A phenylalanine on a helix of the target stood out at this site, with a cluster of the binder's hydrophobic side chains gathered against it. The target was a DNA-binding PadR family transcriptional regulator from Actinomycetes.

The target sequence: MPQNALDNPLVLPMLGLLVESPRHQYALLRELRTRYAFLPVKTATVYTLVQTLARQGLVAVAEEDERPEVSLTEAGFADFRERVERQLSESDPNVGARFVIALAYVGVLPRERAVRLLRDRADALRADRRALAETIGKAGLAELQMVEAHFLESRLRHDAGWLTRLATRLEAGELD

The starting design, a 75-residue minibinder: MTKLERDVEKMKEFAREEIRQLVREAKGPGENDRIIFAAIELFHEWARRNGVDTRKYGRRIAYAAARFADELIAQ

Backbone model:
Amino acid sequence: MPQNALDNPLVLPMLGLLVESPRHQYALLRELRTRYAFLPVKTATVYTLVQTLARQGLVAVAEEDERPEVSLTEAGFADFRERVERQLSESDPNVGARFVIALAYVGVLPRERAVRLLRDRADALRADRRALAETIGKAGLAELQMVEAHFLESRLRHDAGWLTRLATRLEAGELD
Amino acid sequence: MTKLERDVEKMKEFAREEIRQLVREAKGPGENDRIIFAAIELFHEWARRNGVDTRKYGRRIAYAAARFADELIAQ
Repeated sequence: MPQNALDNPLVLPMLGLLVESPRHQYALLRELRTRYAFLPVKTATVYTLVQTLARQGLVAVAEEDERPEVSLTEAGFADFRERVERQLSESDPNVGARFVIALAYVGVLPRERAVRLLRDRADALRADRRALAETIGKAGLAELQMVEAHFLESRLRHDAGWLTRLATRLEAGELD
Repeated sequence: MTKLERDVEKMKEFAREEIRQLVREAKGPGENDRIIFAAIELFHEWARRNGVDTRKYGRRIAYAAARFADELIAQ
């Protein structure tokens, strides 16, 4: 079984929905489309991923129904938790879909760890912003000639601030 | 207190002794995922028995279970 099949960005949210409750495969597909409309959620991809996750022992599929119920295994939960931590911690300066999806489950982590991961991510984004701002200043180019850099600097500033505020609220117990 | 908040308190009471036992038996922090998952499953079991809509509240229930397990681990 190629490991590339489990690099699909749908894996984390599929496992996350199963942490929330067991679901029939069709319900899983519908919930992914509803909650993650910004991702391409294709029927064949979801059903293939369920089969792959089952072969890897990360989910169990009850075979007694016309529409089998999928549930998370202990190994699947451990894999899910590791993915949440890894994807929140990635140092890619572009906050993309993987981070956003992992953020949906930040509350499954112990509070102190979630706060640390969010603050570490915000600090990394601020460092990347500072480096990008220095590059822009040294280049001395017209704004349009580096417009993508200005866009990225603005995103890094926004994301770092937002994550810092989230971490502070989480630490204070203000999120339920 | 909302209905869900009351139900979560009942889930905690349902799960408390079994999770405490798992914590007592744990040989180190490497078993924490197992304990947290057990709490989530016990909260789901109570929810199923008592007609709680897990499609609507599943994320909040999982968060509550993880938080509950973490509190007991820290004791």

That phenylalanine was F77, and it met I36, F37 and I40 on the binder's second helix. The binder's third helix ran past the target's E20 and along its stretch from A104 to P110. Every structure and binding change here was predicted by computation, and none was observed. Each candidate carried one binder mutation and was compared with the baseline, the best design up to that point.

## Candidate 1: H44Q

In simulations of the complex, the H44Q variant was predicted to bind about as favorably as the baseline. On the second helix, histidine had hydrogen-bonded to the backbone of the target's V19 and E20. Glutamine kept those bonds, which apparently mattered more than the lost packing against E20. H44 stayed.

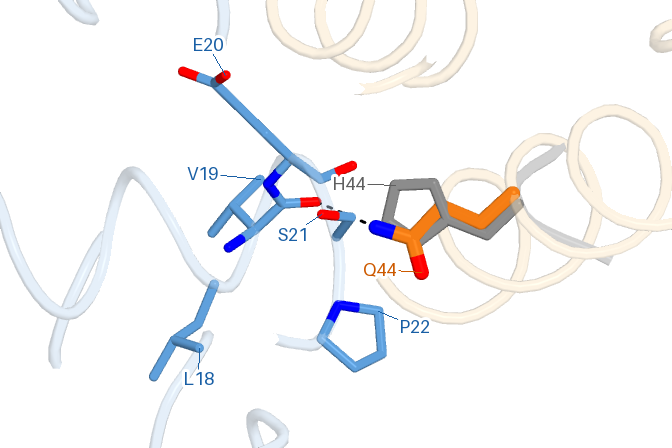
H44Q, with the old side chain in gray, the new in orange, and target residues including V19 and E20 in blue. Dashes in these pictures mark polar contacts in a single prediction; a bond that most other predictions lack is treated as absent in the text.

## Candidate 2: F37R

For predicted binding, F37R was harmful. The phenylalanine had rested against the target's L72, T73, E74 and F77. Arginine could not be placed reliably, so loss of that aromatic packing was only a plausible explanation. F37 remained.

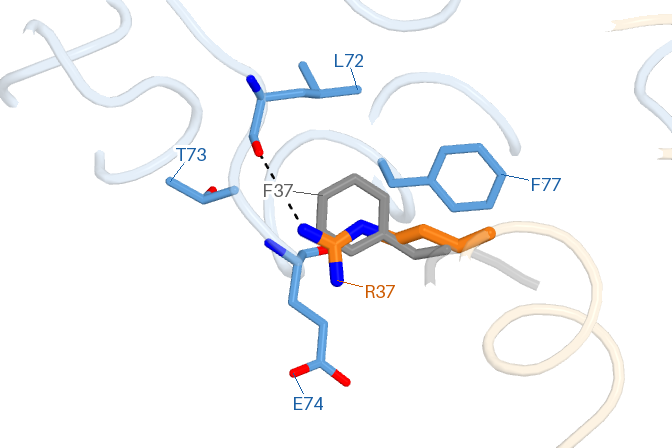
F37R beside the target's L72, T73, E74 and F77.

## Candidate 3: H44F

Following H44F, the modelled complex was less stable, and the mutation was dropped. Its geometry was uncertain, but a phenyl ring has no polar group to replace histidine's hydrogen bonds to the target backbone.

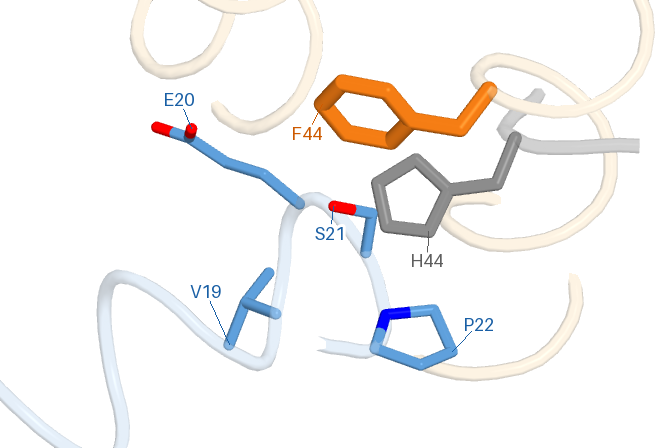
H44F near the target's V19, E20 and S21.

## Candidate 4: H44N

Next came H44N, and predicted affinity was maintained. Asparagine preserved the bonds to the target's V19 and E20 backbone, while binder I40 gained contact with V19. Together, these variants suggested that position 44 needed a hydrogen-bonding group, with or without a ring. The baseline was unchanged.

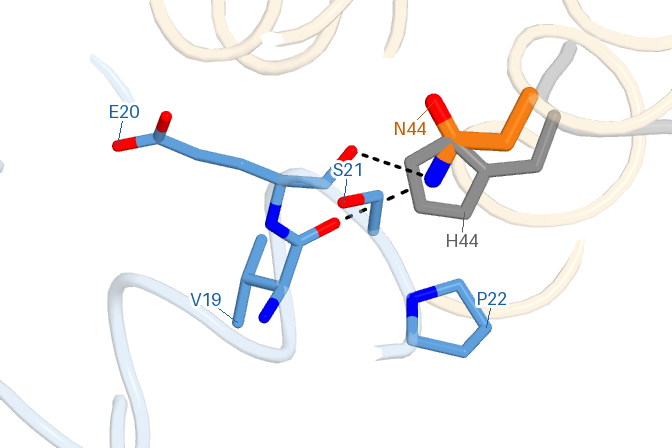
H44N with the target's V19 through P22.

## Candidate 5: R59Q

With R59Q in place, the binder was expected to bind about equally well. On the third helix, arginine had formed a salt bridge and a backbone hydrogen bond with the target's E20, but also lay near the target's positive R35. Glutamine kept only the packing on E20, and binder H44 lost its bond to target V19. Lost attraction and relieved repulsion may have cancelled. R59 stayed.

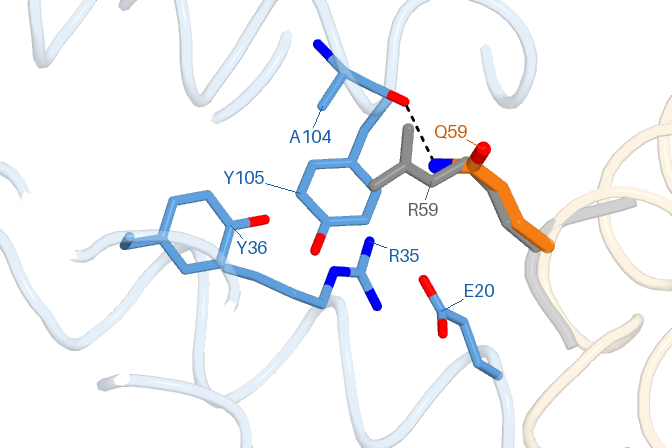
R59Q among the target's E20, R35 and Y105.

## Candidate 6: Y63F

In simulations, the Y63F variant was predicted to bind more favorably, and it became the baseline. This third-helix ring still lay against the target's Y105, G107 and V108, although its hydrogen bond to the A104 backbone was gone. Burying a hydroxyl means stripping water from it, and perhaps that bond had not repaid the cost.

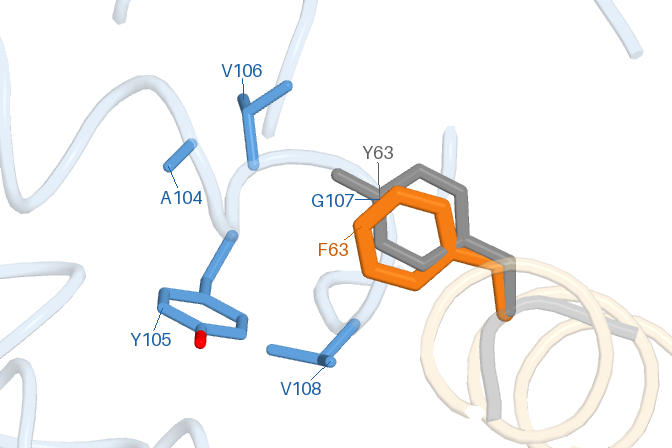
Y63F beside the target's A104 through V108.

## Candidate 7: F37R with F63

For computed binding, F37R on the new baseline was very harmful and was discarded. This time arginine hydrogen-bonded to the backbone of the target's L72 and T73 and touched T73, E74 and F77. Packing on L72 vanished, as did binder H44's bond to target V19. The new bonds seemed a poor exchange for putting a charge where an aromatic ring had fitted.

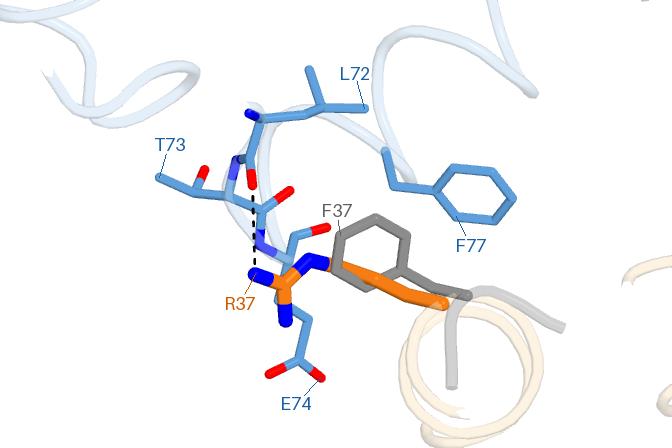
F37R against the target's L72, T73, E74 and F77.

## Candidate 8: T54L

Following T54L, the predicted complex was more stable. Threonine, early in the third helix, had only grazed the target's E20 and S21, whereas leucine settled against S21. Its longer nonpolar side chain probably closed a gap. L54 joined F63 in the baseline.

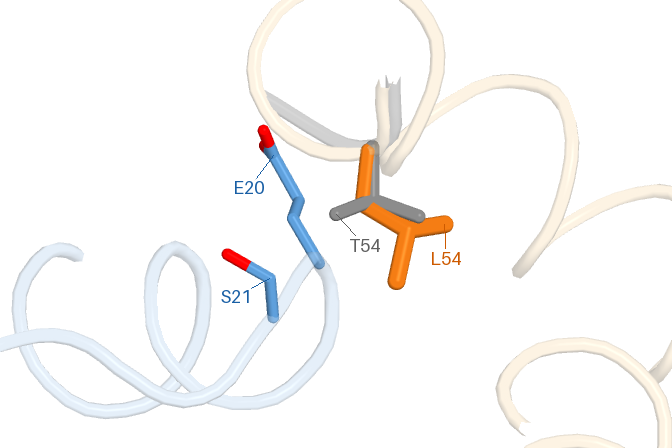
T54L next to the target's E20 and S21.

## Candidate 9: R59P

Then came R59P, and predicted affinity worsened sharply. In this baseline, arginine lay against the target's E20 and Y105 and hydrogen-bonded to the A104 backbone. Proline retained only E20, while binder H44 lost its bond to target V19 and binder L54 left target S21. Proline lacks a backbone amide hydrogen and may have distorted the helix. It was not kept.

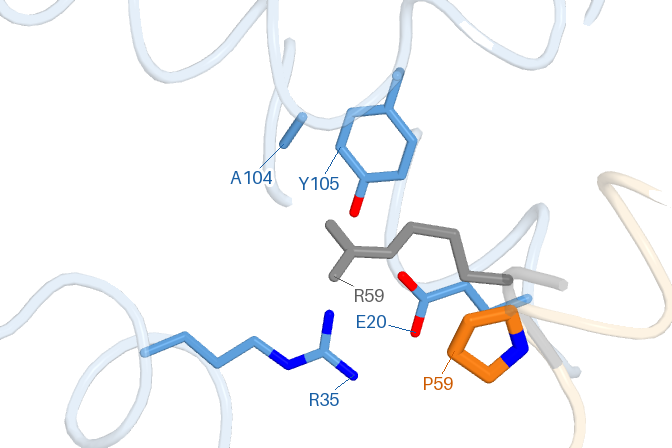
R59P with the target's E20, A104 and Y105.

## Candidate 10: R59H

With R59H, the binder was expected to bind worse, so arginine stayed. Histidine kept the packing on the target's E20 and Y105 and the bond to A104, and it avoided the like charge near R35. The contacts did not explain this result.

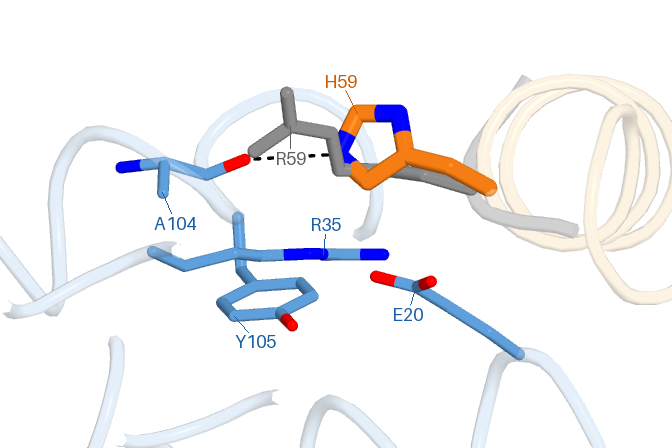
R59H among the target's E20, R35, A104 and Y105.

## Candidate 11: D33A

In the simulated complex, the D33A variant was predicted to bind about as favorably as the baseline. On the second helix, alanine still touched the target's A78 but gave up the salt bridge to R81. Either that bridge contributed little, or a new one between binder R59 and target E20 compensated. D33 was retained.

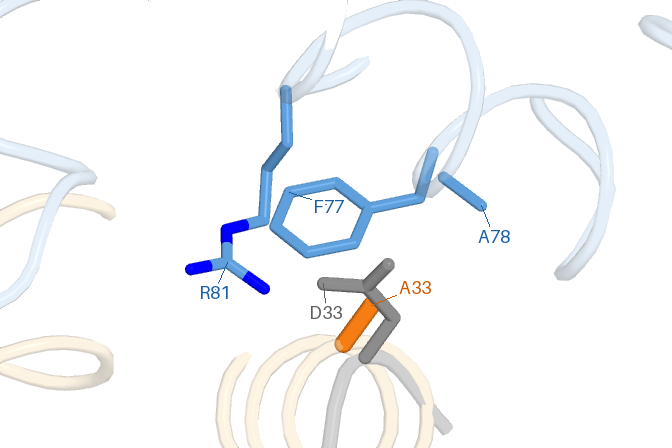
D33A near the target's F77, A78 and R81.

## Candidate 12: R59L

For predicted binding, R59L was essentially inconsequential, and the baseline stood. Leucine covered the target's E20 and Y105, shedding both the bond to A104 and the repulsion from R35. A positive charge thus appeared dispensable here.

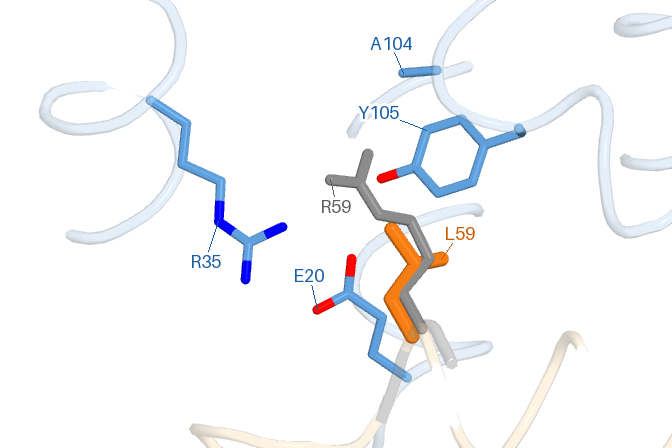
R59L beside the target's E20, R35 and Y105.

## Candidate 13: D33T

Following D33T, the modelled complex was about equally stable. Threonine replaced the salt bridge to the target's R81 with a hydrogen bond and touched F77 as well as A78. Again the negative charge seemed optional, though the mutation was not carried forward.

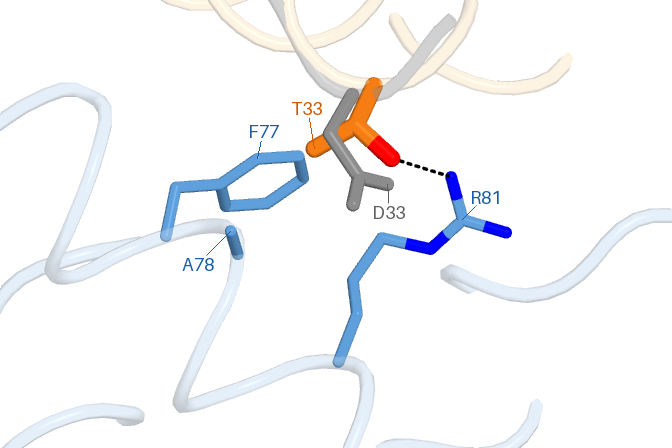
D33T with the target's F77, A78 and R81.

## Candidate 14: F63H

F63H came next, and computed affinity worsened. Histidine reached the target's G107 but no longer Y105 or V108, and binder D33 lost touch with target A78. New contacts from binder R59 and R67 did not make up the difference. As with tyrosine, a more polar ring seemed to suit this patch less well, and F63 stayed.

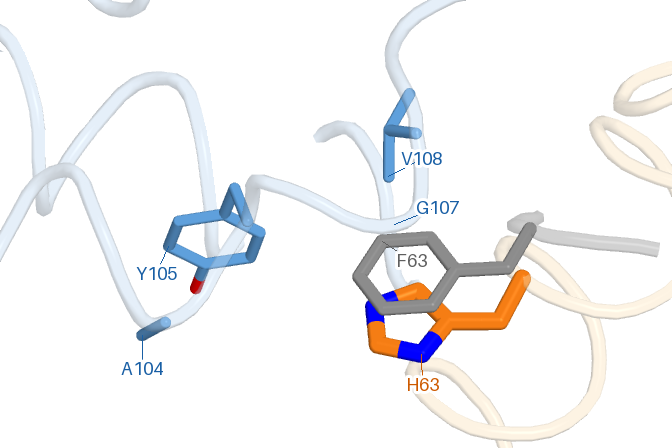
F63H near the target's Y105, G107 and V108.

## Candidate 15: R34D

With R34D, the binder was expected to bind far worse. This second-helix arginine had leaned on the target's E74. Aspartate lost that contact and set a negative charge beside the glutamate, so repulsion was a likely cause. The mutation was dropped.

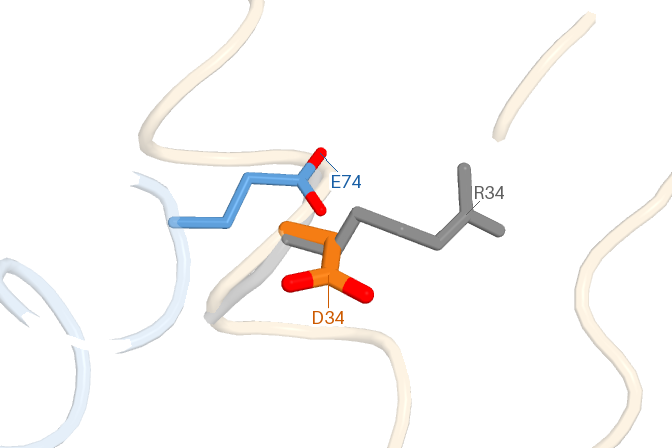
R34D opposite the target's E74.

## Candidate 16: D70Y

In simulations, the D70Y variant was predicted to bind more favorably, and it took over as the baseline. Late in the third helix, aspartate had touched only the target's P110. Tyrosine lay against L109 and P110 and hydrogen-bonded to the V108 backbone, a fuller fit that probably helped. Other shifts may also have mattered: binder R60 gained a salt bridge to target D176, while binder R67 let go of target L109 and R111.

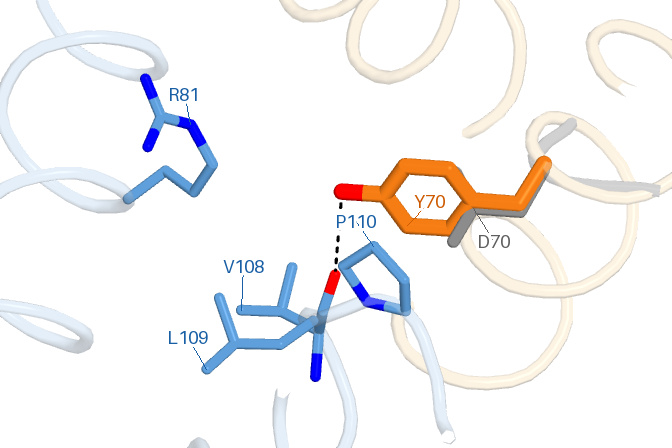
D70Y beside the target's V108, L109 and P110.

## Candidate 17: R34H

For modelled binding, R34H made little difference. Histidine stayed against the target's E74 and added a hydrogen bond to it, with no clear benefit. R34 remained.

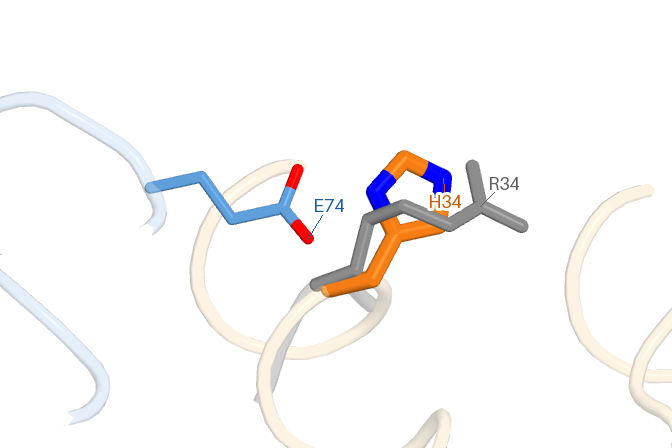
R34H next to the target's E74.

## Candidate 18: R34Y

Following R34Y, the predicted complex was about equally stable, and the baseline held. Tyrosine rested on the target's E74 as arginine had, suggesting that contact without a negative charge was enough.

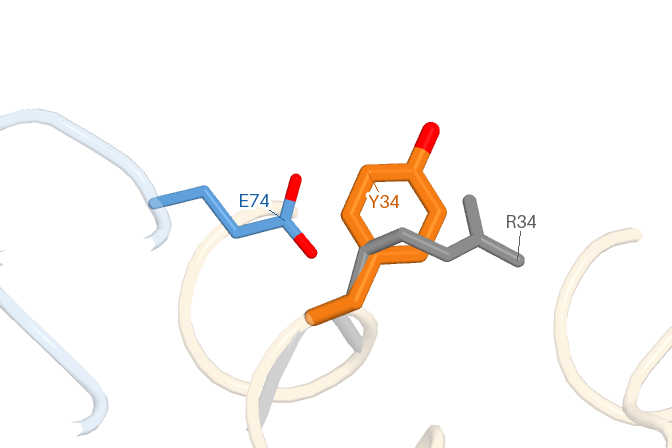
R34Y alongside the target's E74.

## What the predictions favored

The best design carried T54L, Y63F and D70Y. It was predicted to bind far better than the start, and its interface was modelled with confidence.

Its sequence: MTKLERDVEKMKEFAREEIRQLVREAKGPGENDRIIFAAIELFHEWARRNGVDLRKYGRRIAFAAARFAYELIAQ

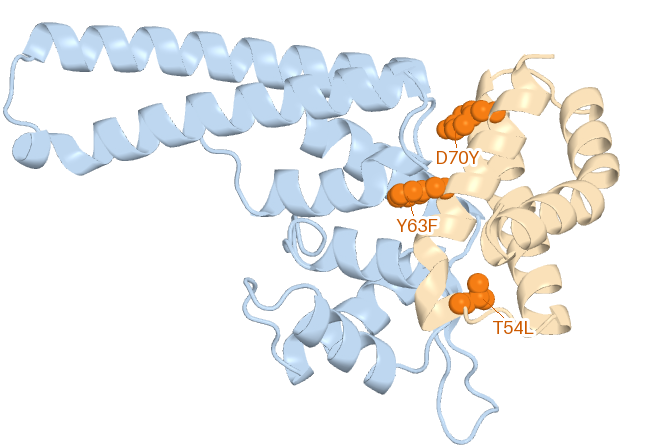
The whole complex, with the target in pale blue, the binder in pale orange, and the binder's L54, F63 and Y70 side chains as orange spheres.

So what did this target want? On the binder's second helix, the predictions favored phenylalanine at 37, packed with I36 and I40 around the target's F77, and a hydrogen-bonding side chain at 44, whether histidine, glutamine or asparagine. On the third helix, they favored leucine at 54, a nonpolar ring at 63 against the target's Y105 and V108, and tyrosine at 70 reaching the target's L109 and P110.

There was more freedom at binder position 33, which accepted alanine or threonine, at 34, which accepted histidine or tyrosine, and at 59, which accepted glutamine or leucine. The predictions argued against phenylalanine at 44 and histidine at 59 or 63, and most strongly against arginine at 37, proline at 59, and aspartate at 34 facing the target's E74.